Client: What is the target, and where is the site?

Consultant: It is an HTH-type FeoC domain-containing transcriptional regulator from Haematospirillum, possibly just one domain of it. The site is mostly helical, with neighbouring strand and loop residues.

Client: My binder is an antibody Fv, numbered sequentially along each chain.

Target: MNSLFAIRHCLQTYGPLSAADIAAHVNSTEEAVEPLIERWIAKGKARRITAPPPCGTRRGGCTTCPSVSVDLYEWV

Starting design: VH: QVQLQESGGGLVNLGGSMTLSCVASGFTFDGYFMSWVRQTPEKTLELVAAIADGDGFTYYPDTLKGRVTISRDNAKKTLYLQMSSLNFEDTALYYCAREDLTSSYFDYWGQGTTVTVSS VL: DIELTQSPPSLPVSLGDQVSISCRSSQSLLSFSGNNYLHWYLQKPGQSPKLVIYKASNRDSGVPDRFSGSGSGTDFTLKISRVAAEDLGLYFCSQGFKEPETFGSGTKLEIK

A model of the two together, with the target as the first chain:
């Protein structure tokens, strides 16, 4: 399976996702997938967004999410 | 060994049409982004068209939209460029180029085919 | 489109000279993963362009270590420490940060 097109499918199906989540979906590493995500960004087909993680403190009483902004990638 | 060989260039009248071809060998053609890049007589390089495999996403510069079409035939390992309404600014050496999978540079170029637009 | 300003346009040299070629981008070419999508090509007379340096500082396979690339963001430099006859020709920078890929106007390296 070509990793570049696997990443496209992943983003089209499950996005937005972090680089870590994309890597898990395609059985790879963040280091290997980041350049490929950037290829789609260069083509204008994907974009990076910065968002608070979905894990808010309301789950199980955690109050320590001040530093958990993450970069997510979505298919345009 | 990767090889790209362009053909189909030549002399064409102002307002005319032509199709360029590029035959590829030595790699898995299906998996690569392919592009046409031209070099003007002033030696300026510019992207003419690009095509992804799979969904067939294409790119055209705004100045060329509507009069160029890039296509590929993966069974024949061949890339095509159809051009119409040719003008003097289209006179150039046209290269077929393969884009690297992990970085966005052109790692292989053909020898080019010359298009000359005359009146 | 991202504009690349390349200087000088012509660079007359003697063999053995050290030279530098500059490429300046209208936008940063530095990605969030730390990659600079700026590349250098050499086109010898009668030949197609061939990659010399990719992602600002990485030599392509078979490129001698007298070639080095540096810079980040908007300002990039190609250096040749001891110009040899096989280094003569037309040098282009290019960017792959945002489609369309664009090229500098070229620097002709030639004997004085």
């Amino acid at each position: 399976m070509n990793s570049l097109f696997a990443i496209r499918h992943c983003l089209q199906t499950y996005g937005p996702l972090s680089a870590a989540d994309i890597a898990a979906h395609v059985n790879s590493t963040e280091e290997a997938v980041e350049p490929l995500i950037e290829r789609w960004i260069a083509k204008g087909k994907a974009r990076r967004i910065t968002a608070p993680p979905p894990c808010g403190t309301r789950r199980g009483g955690c109050t320590t999410c001040p530093s958990v902004s993450v970069d997510l990638y979505e298919w345009v | 060994q990767v090889q790209l060989q362009e053909s189909g260039g030549g002399l064409v009248n102002l307002g005319g049409s032509m199709t360029l071809s590029c035959v590829a060998s030595g790699f898995t053609f299906d998996g690569y982004f392919m592009s046409w890049v031209r070099q003007t007589p002033e030696k300026t390089l510019e992207l003419v068209a690009a095509i992804a495999d799979g969904d067939g996403f294409t790119y055209y510069p705004d100045t060329l939209k509507g009069r160029v079409t890039i296509s590929r035939d993966n069974a024949k390992k061949t890339l095509y460029l159809q051009m119409s309404s040719l003008n003097f600014e289209d006179t150039a050496l046209y290269y077929c180029a393969r884009e690297d999978l992990t970085s966005s540079y052109f790692d292989y170029w053909g020898q080019g085919t010359t298009v000359t637009v005359s009146s | 489109d991202i504009e690349l300003t390349q200087s000088p346009p012509s660079l007359p040299v003697s063999l053995g000279d050290q030279v530098s070629i500059s490429c300046r981008s209208s936008q940063s070419l530095l990605s969030f993963s730390g990659n600079n999508y700026l590349h250098w090509y050499l086109q010898k007379p009668g030949q197609s362009p061939k990659l010399v340096i990719y992602k600002a500082s990485n030599r392509d396979s078979g490129v001698p270590d007298r070639f080095s690339g540096s810079g980040s963001g908007t300002d990039f430099t190609l250096k040749i420490s001891r110009v040899a006859a096989e280094d003569l020709g037309l040098y282009f920078c290019s960017q792959g940060f945002k489609e369309p890929e664009t090229f500098g106007s070229g620097t002709k390296l030639e004997i004085k």

Consultant: All structures and binding effects here are model predictions, so experiments might disagree. Each candidate is compared with the parent, the best design so far.

Client: Would heavy D55Y and T102E with light S31R and S33H help or hurt?

Consultant: Hurt badly, by prediction. Heavy D55 has a salt bridge to target R8, and both light serines hydrogen-bond to target E38. The candidate has no reliable pose, so its contacts cannot explain the drop.

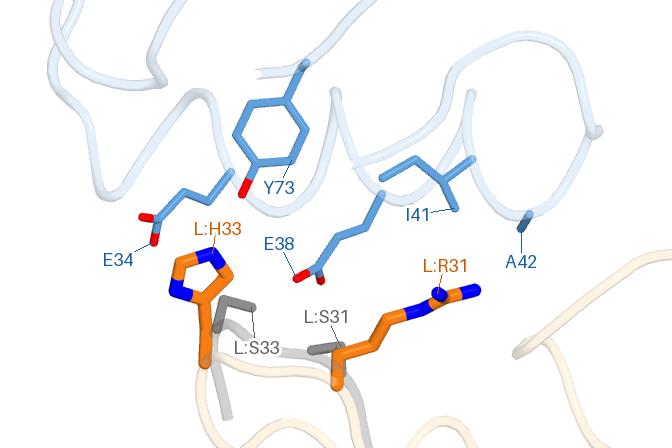
Light S33H and S31R overlaid on the parent's pose near target E34 and E38, with old side chains gray, new ones orange and target residues blue. Throughout, dashed lines are the polar contacts of just the one model drawn; the discussion ignores those that don't recur across predictions.

Client: Is binding preserved, improved or reduced following heavy F57E?

Consultant: Sharply reduced, the prediction says. In CDR-H2, F57 rests against target W40, K45 and W75. The glutamate instead hydrogen-bonds to the backbone of target L4, the pose shifts, and light E99 loses its salt bridge to target K43. A charged group probably cannot replace that nonpolar surface.

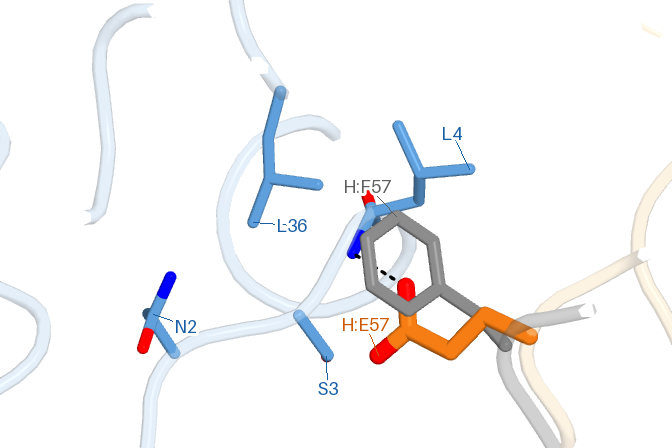
Heavy F57E near target N2, S3, L4 and L36, with the parent overlaid on the new pose.

Client: Can heavy D53N, E99N and D100E with light F32Y out-bind the parent?

Consultant: No, predicted binding falls far short, and no trustworthy pose emerges. Losing heavy E99's charge, which pairs with target R39 and K43, may matter, but the edits cannot be separated.

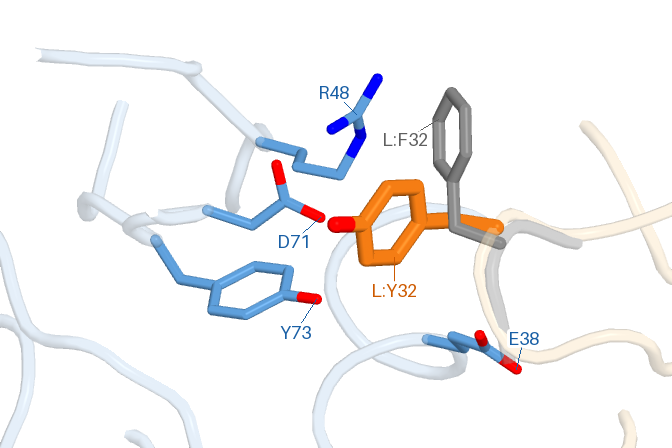
Light F32Y overlaid on the parent's pose near target R48, D71 and Y73.

Client: True or false: light N35D strengthens binding.

Consultant: False; it is predicted to get much weaker. In CDR-L1, the neutral asparagine only grazes target E38. Aspartate puts a negative charge beside that glutamate, so repulsion is the likely cause.

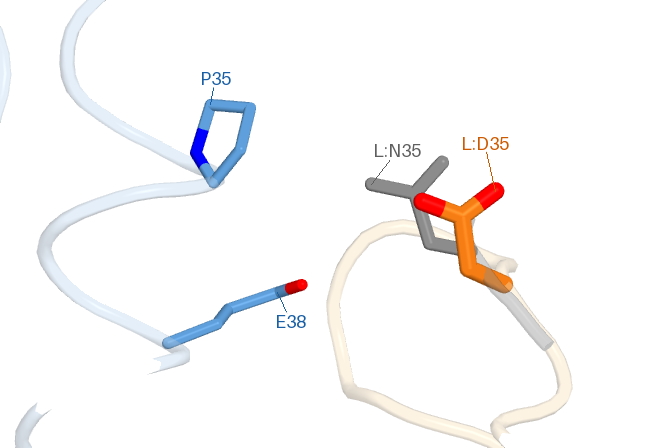
Light N35D near target P35 and E38.

Client: Does light S33F help or hurt?

Consultant: It helps in the prediction, and becomes the parent. This CDR-L1 position gives up its side-chain hydrogen bond to target E38 but keeps the backbone one. Serine touches target E34, whereas the ring spreads across E34, E38 and Y73, and that broader contact probably outweighs the loss. Light N35 also gains a hydrogen bond to E38, and heavy D53 a backbone one to target R8.

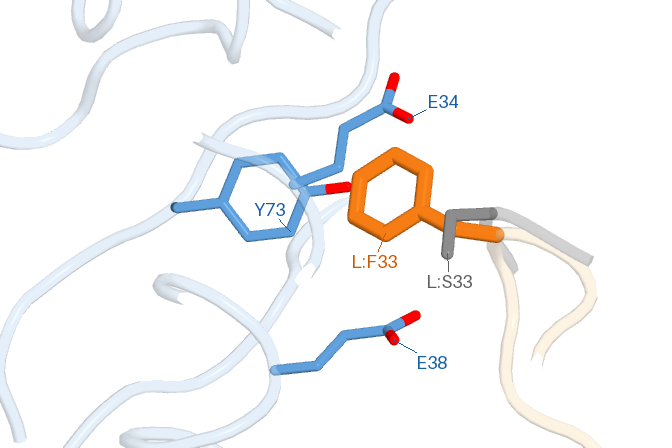
Light S33F beside target E34, E38 and Y73.

Client: Where do heavy G31S and E99Q with light S31A and F33N leave binding?

Consultant: Greatly reduced, in a different modelled pose. Heavy E99's salt bridges go, as do the hydrogen bonds from light 31 and 33 to target E38. Removing several anchors together may be what displaces the antibody.

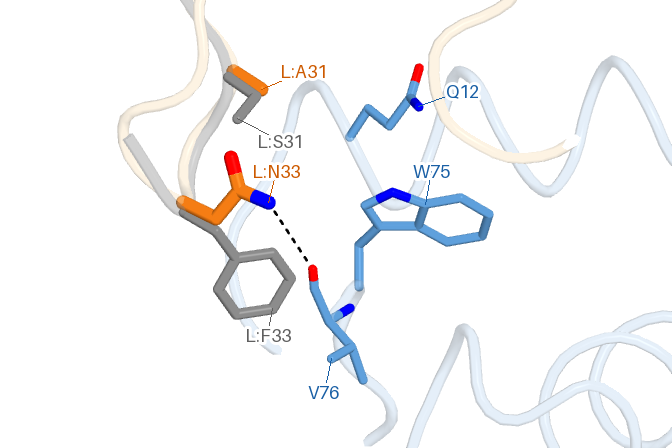
Light F33N and S31A near target Q12, W75 and V76, with the parent overlaid on the new pose.

Client: Can heavy D100L with light S31T, G96L and E101D beat the parent?

Consultant: No, it is expected to bind far more weakly. Light T31 still bonds to target E38, but light 96 loses its backbone hydrogen bond to target R39. Light 101 loses its salt bridge to target K43, perhaps because aspartate is too short.

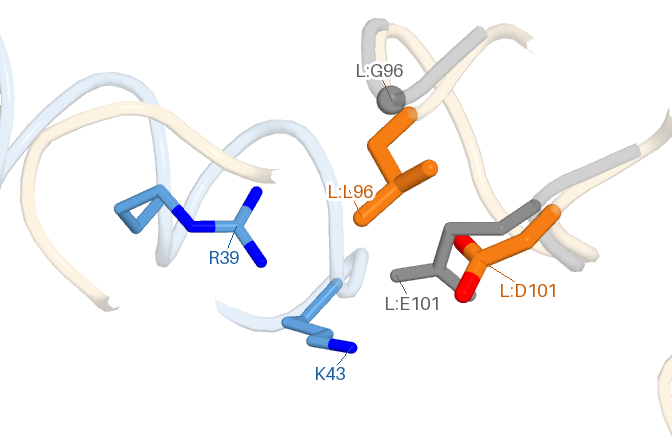
Light G96L and E101D near target R39 and K43.

Client: True or false: heavy G31Y, A52L, T58I and L101I strengthen binding.

Consultant: True, predicted binding improves, and this becomes the parent. Heavy L52 reaches target F5 and W40, which alanine does not. Heavy 101 moves from target N2 to L4 and adds a backbone hydrogen bond to R39. Y31 leans on N2 in place of glycine's backbone bond, while I58 makes no lasting contact. Heavy D53 takes over the R8 salt bridge from D55. Better hydrophobic coverage plausibly helps, though no edit is isolated.

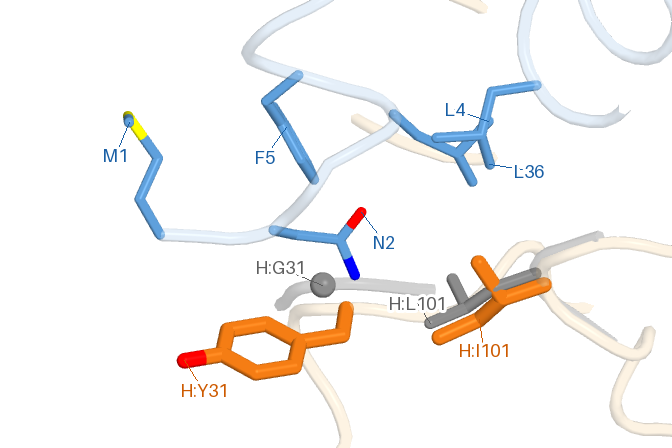
Heavy L101I and G31Y near target N2, L4 and F5.

Client: Would heavy Y31F and S104R with light G96F and E99S help or hurt?

Consultant: Hurt considerably, as modelled. Light S99 keeps the backbone hydrogen bond to target A42 but loses both packing and charge pairing with K43. Heavy I101 also leaves target L4. Heavy R104's new bond to the backbone of target E38 apparently cannot compensate.

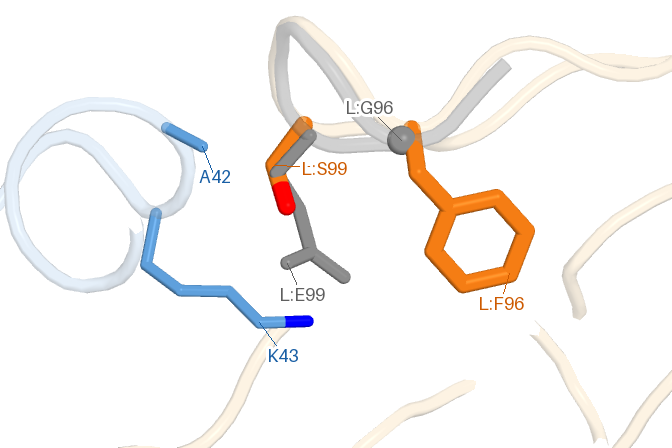
Light E99S and G96F near target A42 and K43.

Client: Is binding preserved, improved or reduced by heavy D53S and S103T with light F32S and E101Q?

Consultant: The prediction is reduced. Heavy 53 and light 101 lose their salt bridges to target R8 and K43, which may account for it. Light 32 also keeps target R48 but lets go of D71.

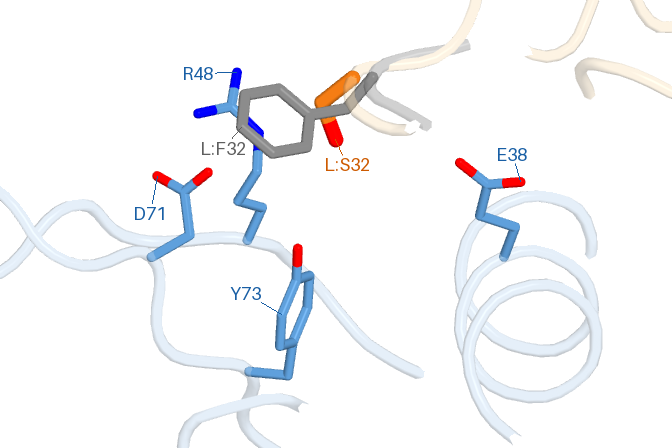
Light F32S near target R48, D71 and Y73.

Client: Can heavy F33W, F57L and S103N with light Y37E outdo the parent?

Consultant: No, computed binding falls short. Heavy F33, in CDR-H1, touches target L4, R39, W40 and K43, while the bulkier tryptophan retains only K43. Light 37 exchanges a hydrogen bond to target E38 for a potentially repulsive negative charge.

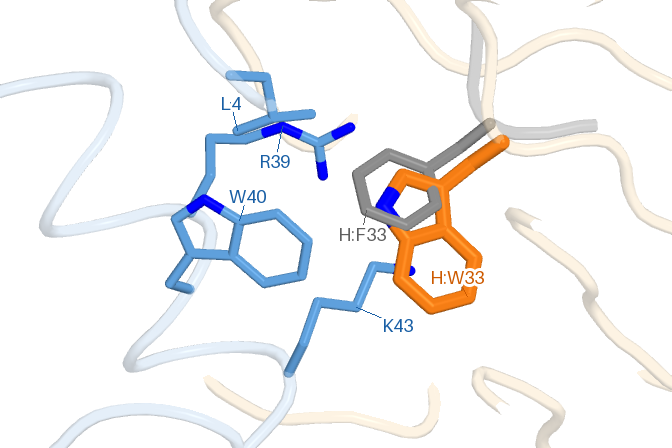
Heavy F33W near target L4, R39, W40 and K43.

Client: True or false: heavy D30S strengthens binding.

Consultant: False; predicted binding is essentially unchanged, and the parent stays. Both residues merely brush target F5, so this CDR-H1 position seems peripheral.

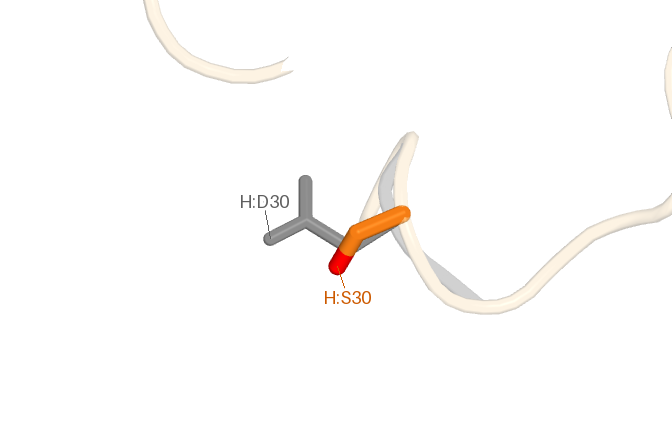
Heavy D30S, with no target residue close enough to be drawn.

Client: Do heavy F33L and D53Y with light F33I and F97H help or hurt?

Consultant: They are predicted to hurt a great deal. Heavy L33 only skims target K43, heavy Y53 trades the R8 salt bridge for contact with F5, and light I33 misses target Y73. Both phenylalanine rings at 33 seem to offer reach that aliphatic replacements lack.

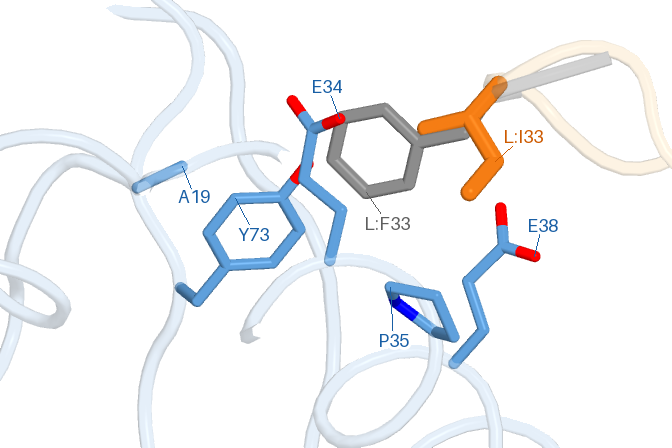
Light F33I near target E34, E38 and Y73.

Client: How does binding fare with heavy Y31L, F33G and S104T plus light S31T?

Consultant: It is greatly reduced in the prediction. Heavy 31 and 33 both lose steady contact, and heavy D53's salt bridge to target R8 goes. Glycine presumably leaves a gap where the ring sits.

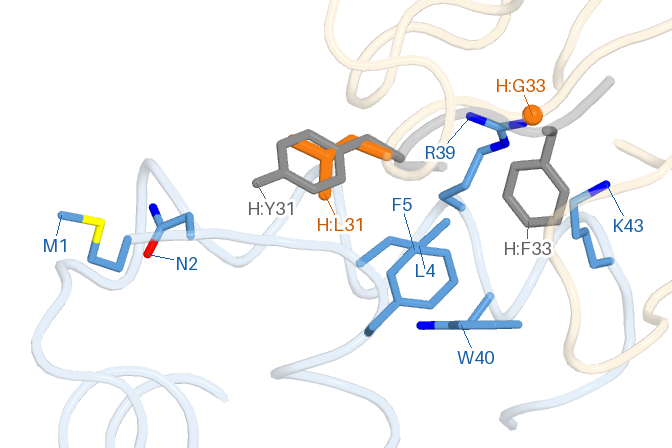
Heavy F33G and Y31L near target N2, L4, W40 and K43.

Client: Can heavy E99D and T102D with light F32N and G96W out-bind the parent?

Consultant: No, the expected binding is weaker. The shorter heavy D99 pairs with target R39 but no longer K43, and heavy S103 loses its backbone bond to R39. Light N32 gains a hydrogen bond to target D71, seemingly too little to offset this.

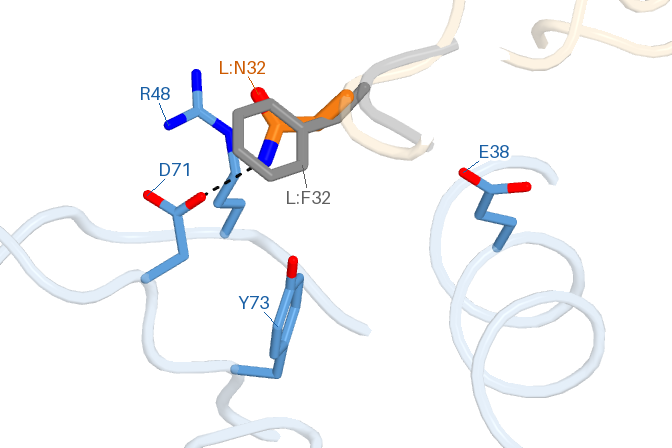
Light F32N near target R48 and D71.

Client: True or false: heavy L52W and G56S with light F32Y and K98N strengthen binding.

Consultant: False; modelled binding weakens. Heavy W52 adds contact with target R8, heavy S56 bonds to K45 and light Y32 to D71. Yet heavy F33 loses target L4 and R39, and heavy F57 loses K43. The large tryptophan may be unsettling its neighbours.

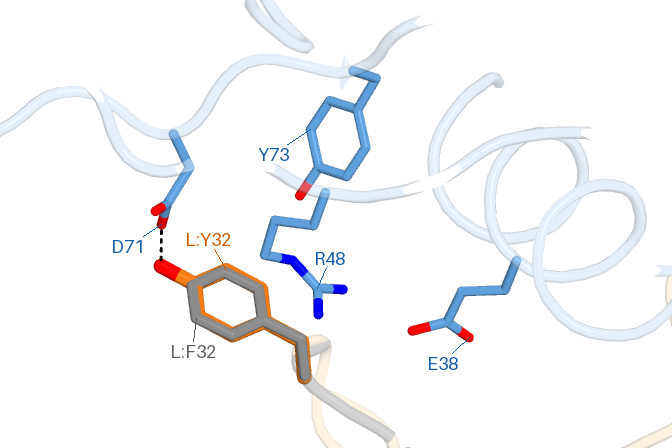
Light F32Y beside target R48 and D71.

Client: Would heavy L52I and G56R with light F32E and E101Q help or hurt?

Consultant: Hurt, according to the prediction. Heavy I52 loses target W40 and hardly meets F5, heavy R56 brings positive charge near target R8, and light Q101 leaves K43. Light E32 pairs with target R48 but sits near acidic D71, which may cancel the benefit.

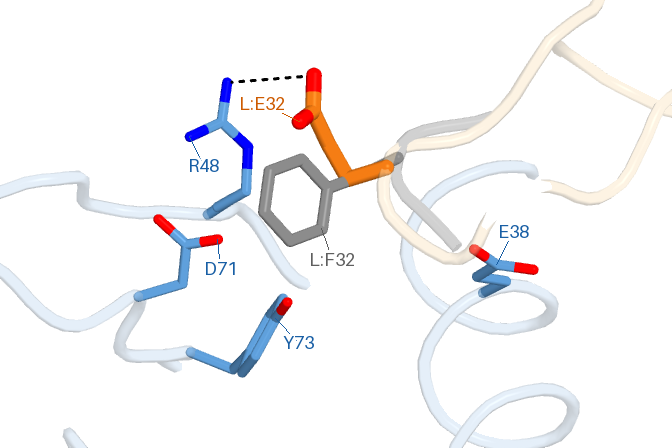
Light F32E near target R48 and D71.

Client: Is binding preserved, improved or reduced following heavy S103D and S104G with light N35K and G96S?

Consultant: Predicted binding is improved, making this the parent. Light S96 and heavy T102 gain backbone hydrogen bonds to target R39, while heavy 103 loses its own and heavy E99 loses its R39 salt bridge. Light 35 stops hydrogen-bonding to target E38. The contacts don't clearly explain the gain, although heavy D103 near R39 and light K35 near E38 could offer loose charge attraction.

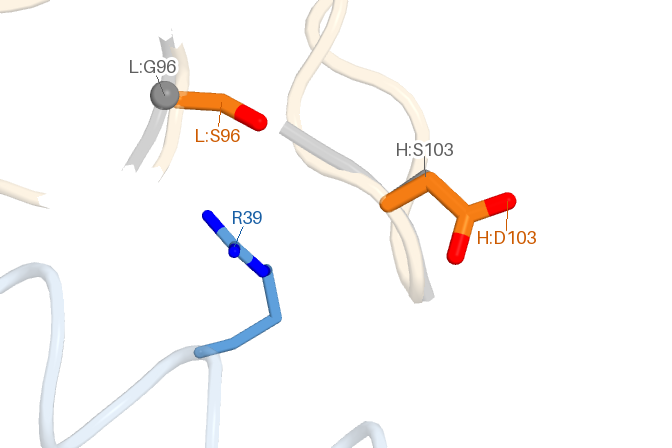
Light G96S and heavy S103D near target R39.

Client: Which design is best overall?

Consultant: That last one, with a confident modelled interface and far better predicted binding than the start. It carries heavy G31Y, A52L, T58I, L101I, S103D and S104G, and light S33F, N35K and G96S.

Final design: VH: QVQLQESGGGLVNLGGSMTLSCVASGFTFDYYFMSWVRQTPEKTLELVAAILDGDGFIYYPDTLKGRVTISRDNAKKTLYLQMSSLNFEDTALYYCAREDITDGYFDYWGQGTTVTVSS VL: DIELTQSPPSLPVSLGDQVSISCRSSQSLLSFFGKNYLHWYLQKPGQSPKLVIYKASNRDSGVPDRFSGSGSGTDFTLKISRVAAEDLGLYFCSQSFKEPETFGSGTKLEIK

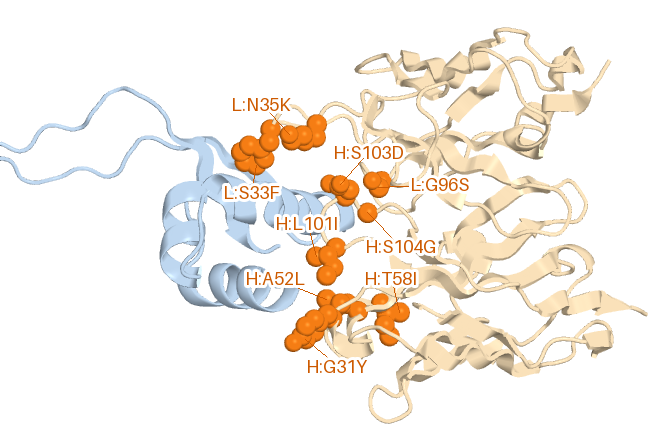
The final complex, with the target pale blue, the binder pale orange and side chains that differ from the start as orange spheres.

Client: What does this target want from a binder?

Consultant: The predictions favor hydrophobic side chains around target L4, F5, W40 and K45: phenylalanine at heavy 33 and 57, leucine at heavy 52 and isoleucine at heavy 101. They favor acids facing the basic residues, with heavy D53 at target R8 and full-length glutamates at heavy 99, light 99 and light 101 around K43. Target R39 takes backbone hydrogen bonds from heavy T102 and light S96.

In CDR-L1, they favor hydrogen-bond donors to target E38 at light 31 and 37, a ring at light 33 spanning E34, E38 and Y73, and phenylalanine at light 32 over R48 and D71.

They disfavor acid beside target E38 or at heavy 57, resizing heavy F33, and shortening or neutralizing the glutamates around K43. The cases for light F33 and against light D35 and heavy E57 rest on single edits; the rest is inferred from combinations.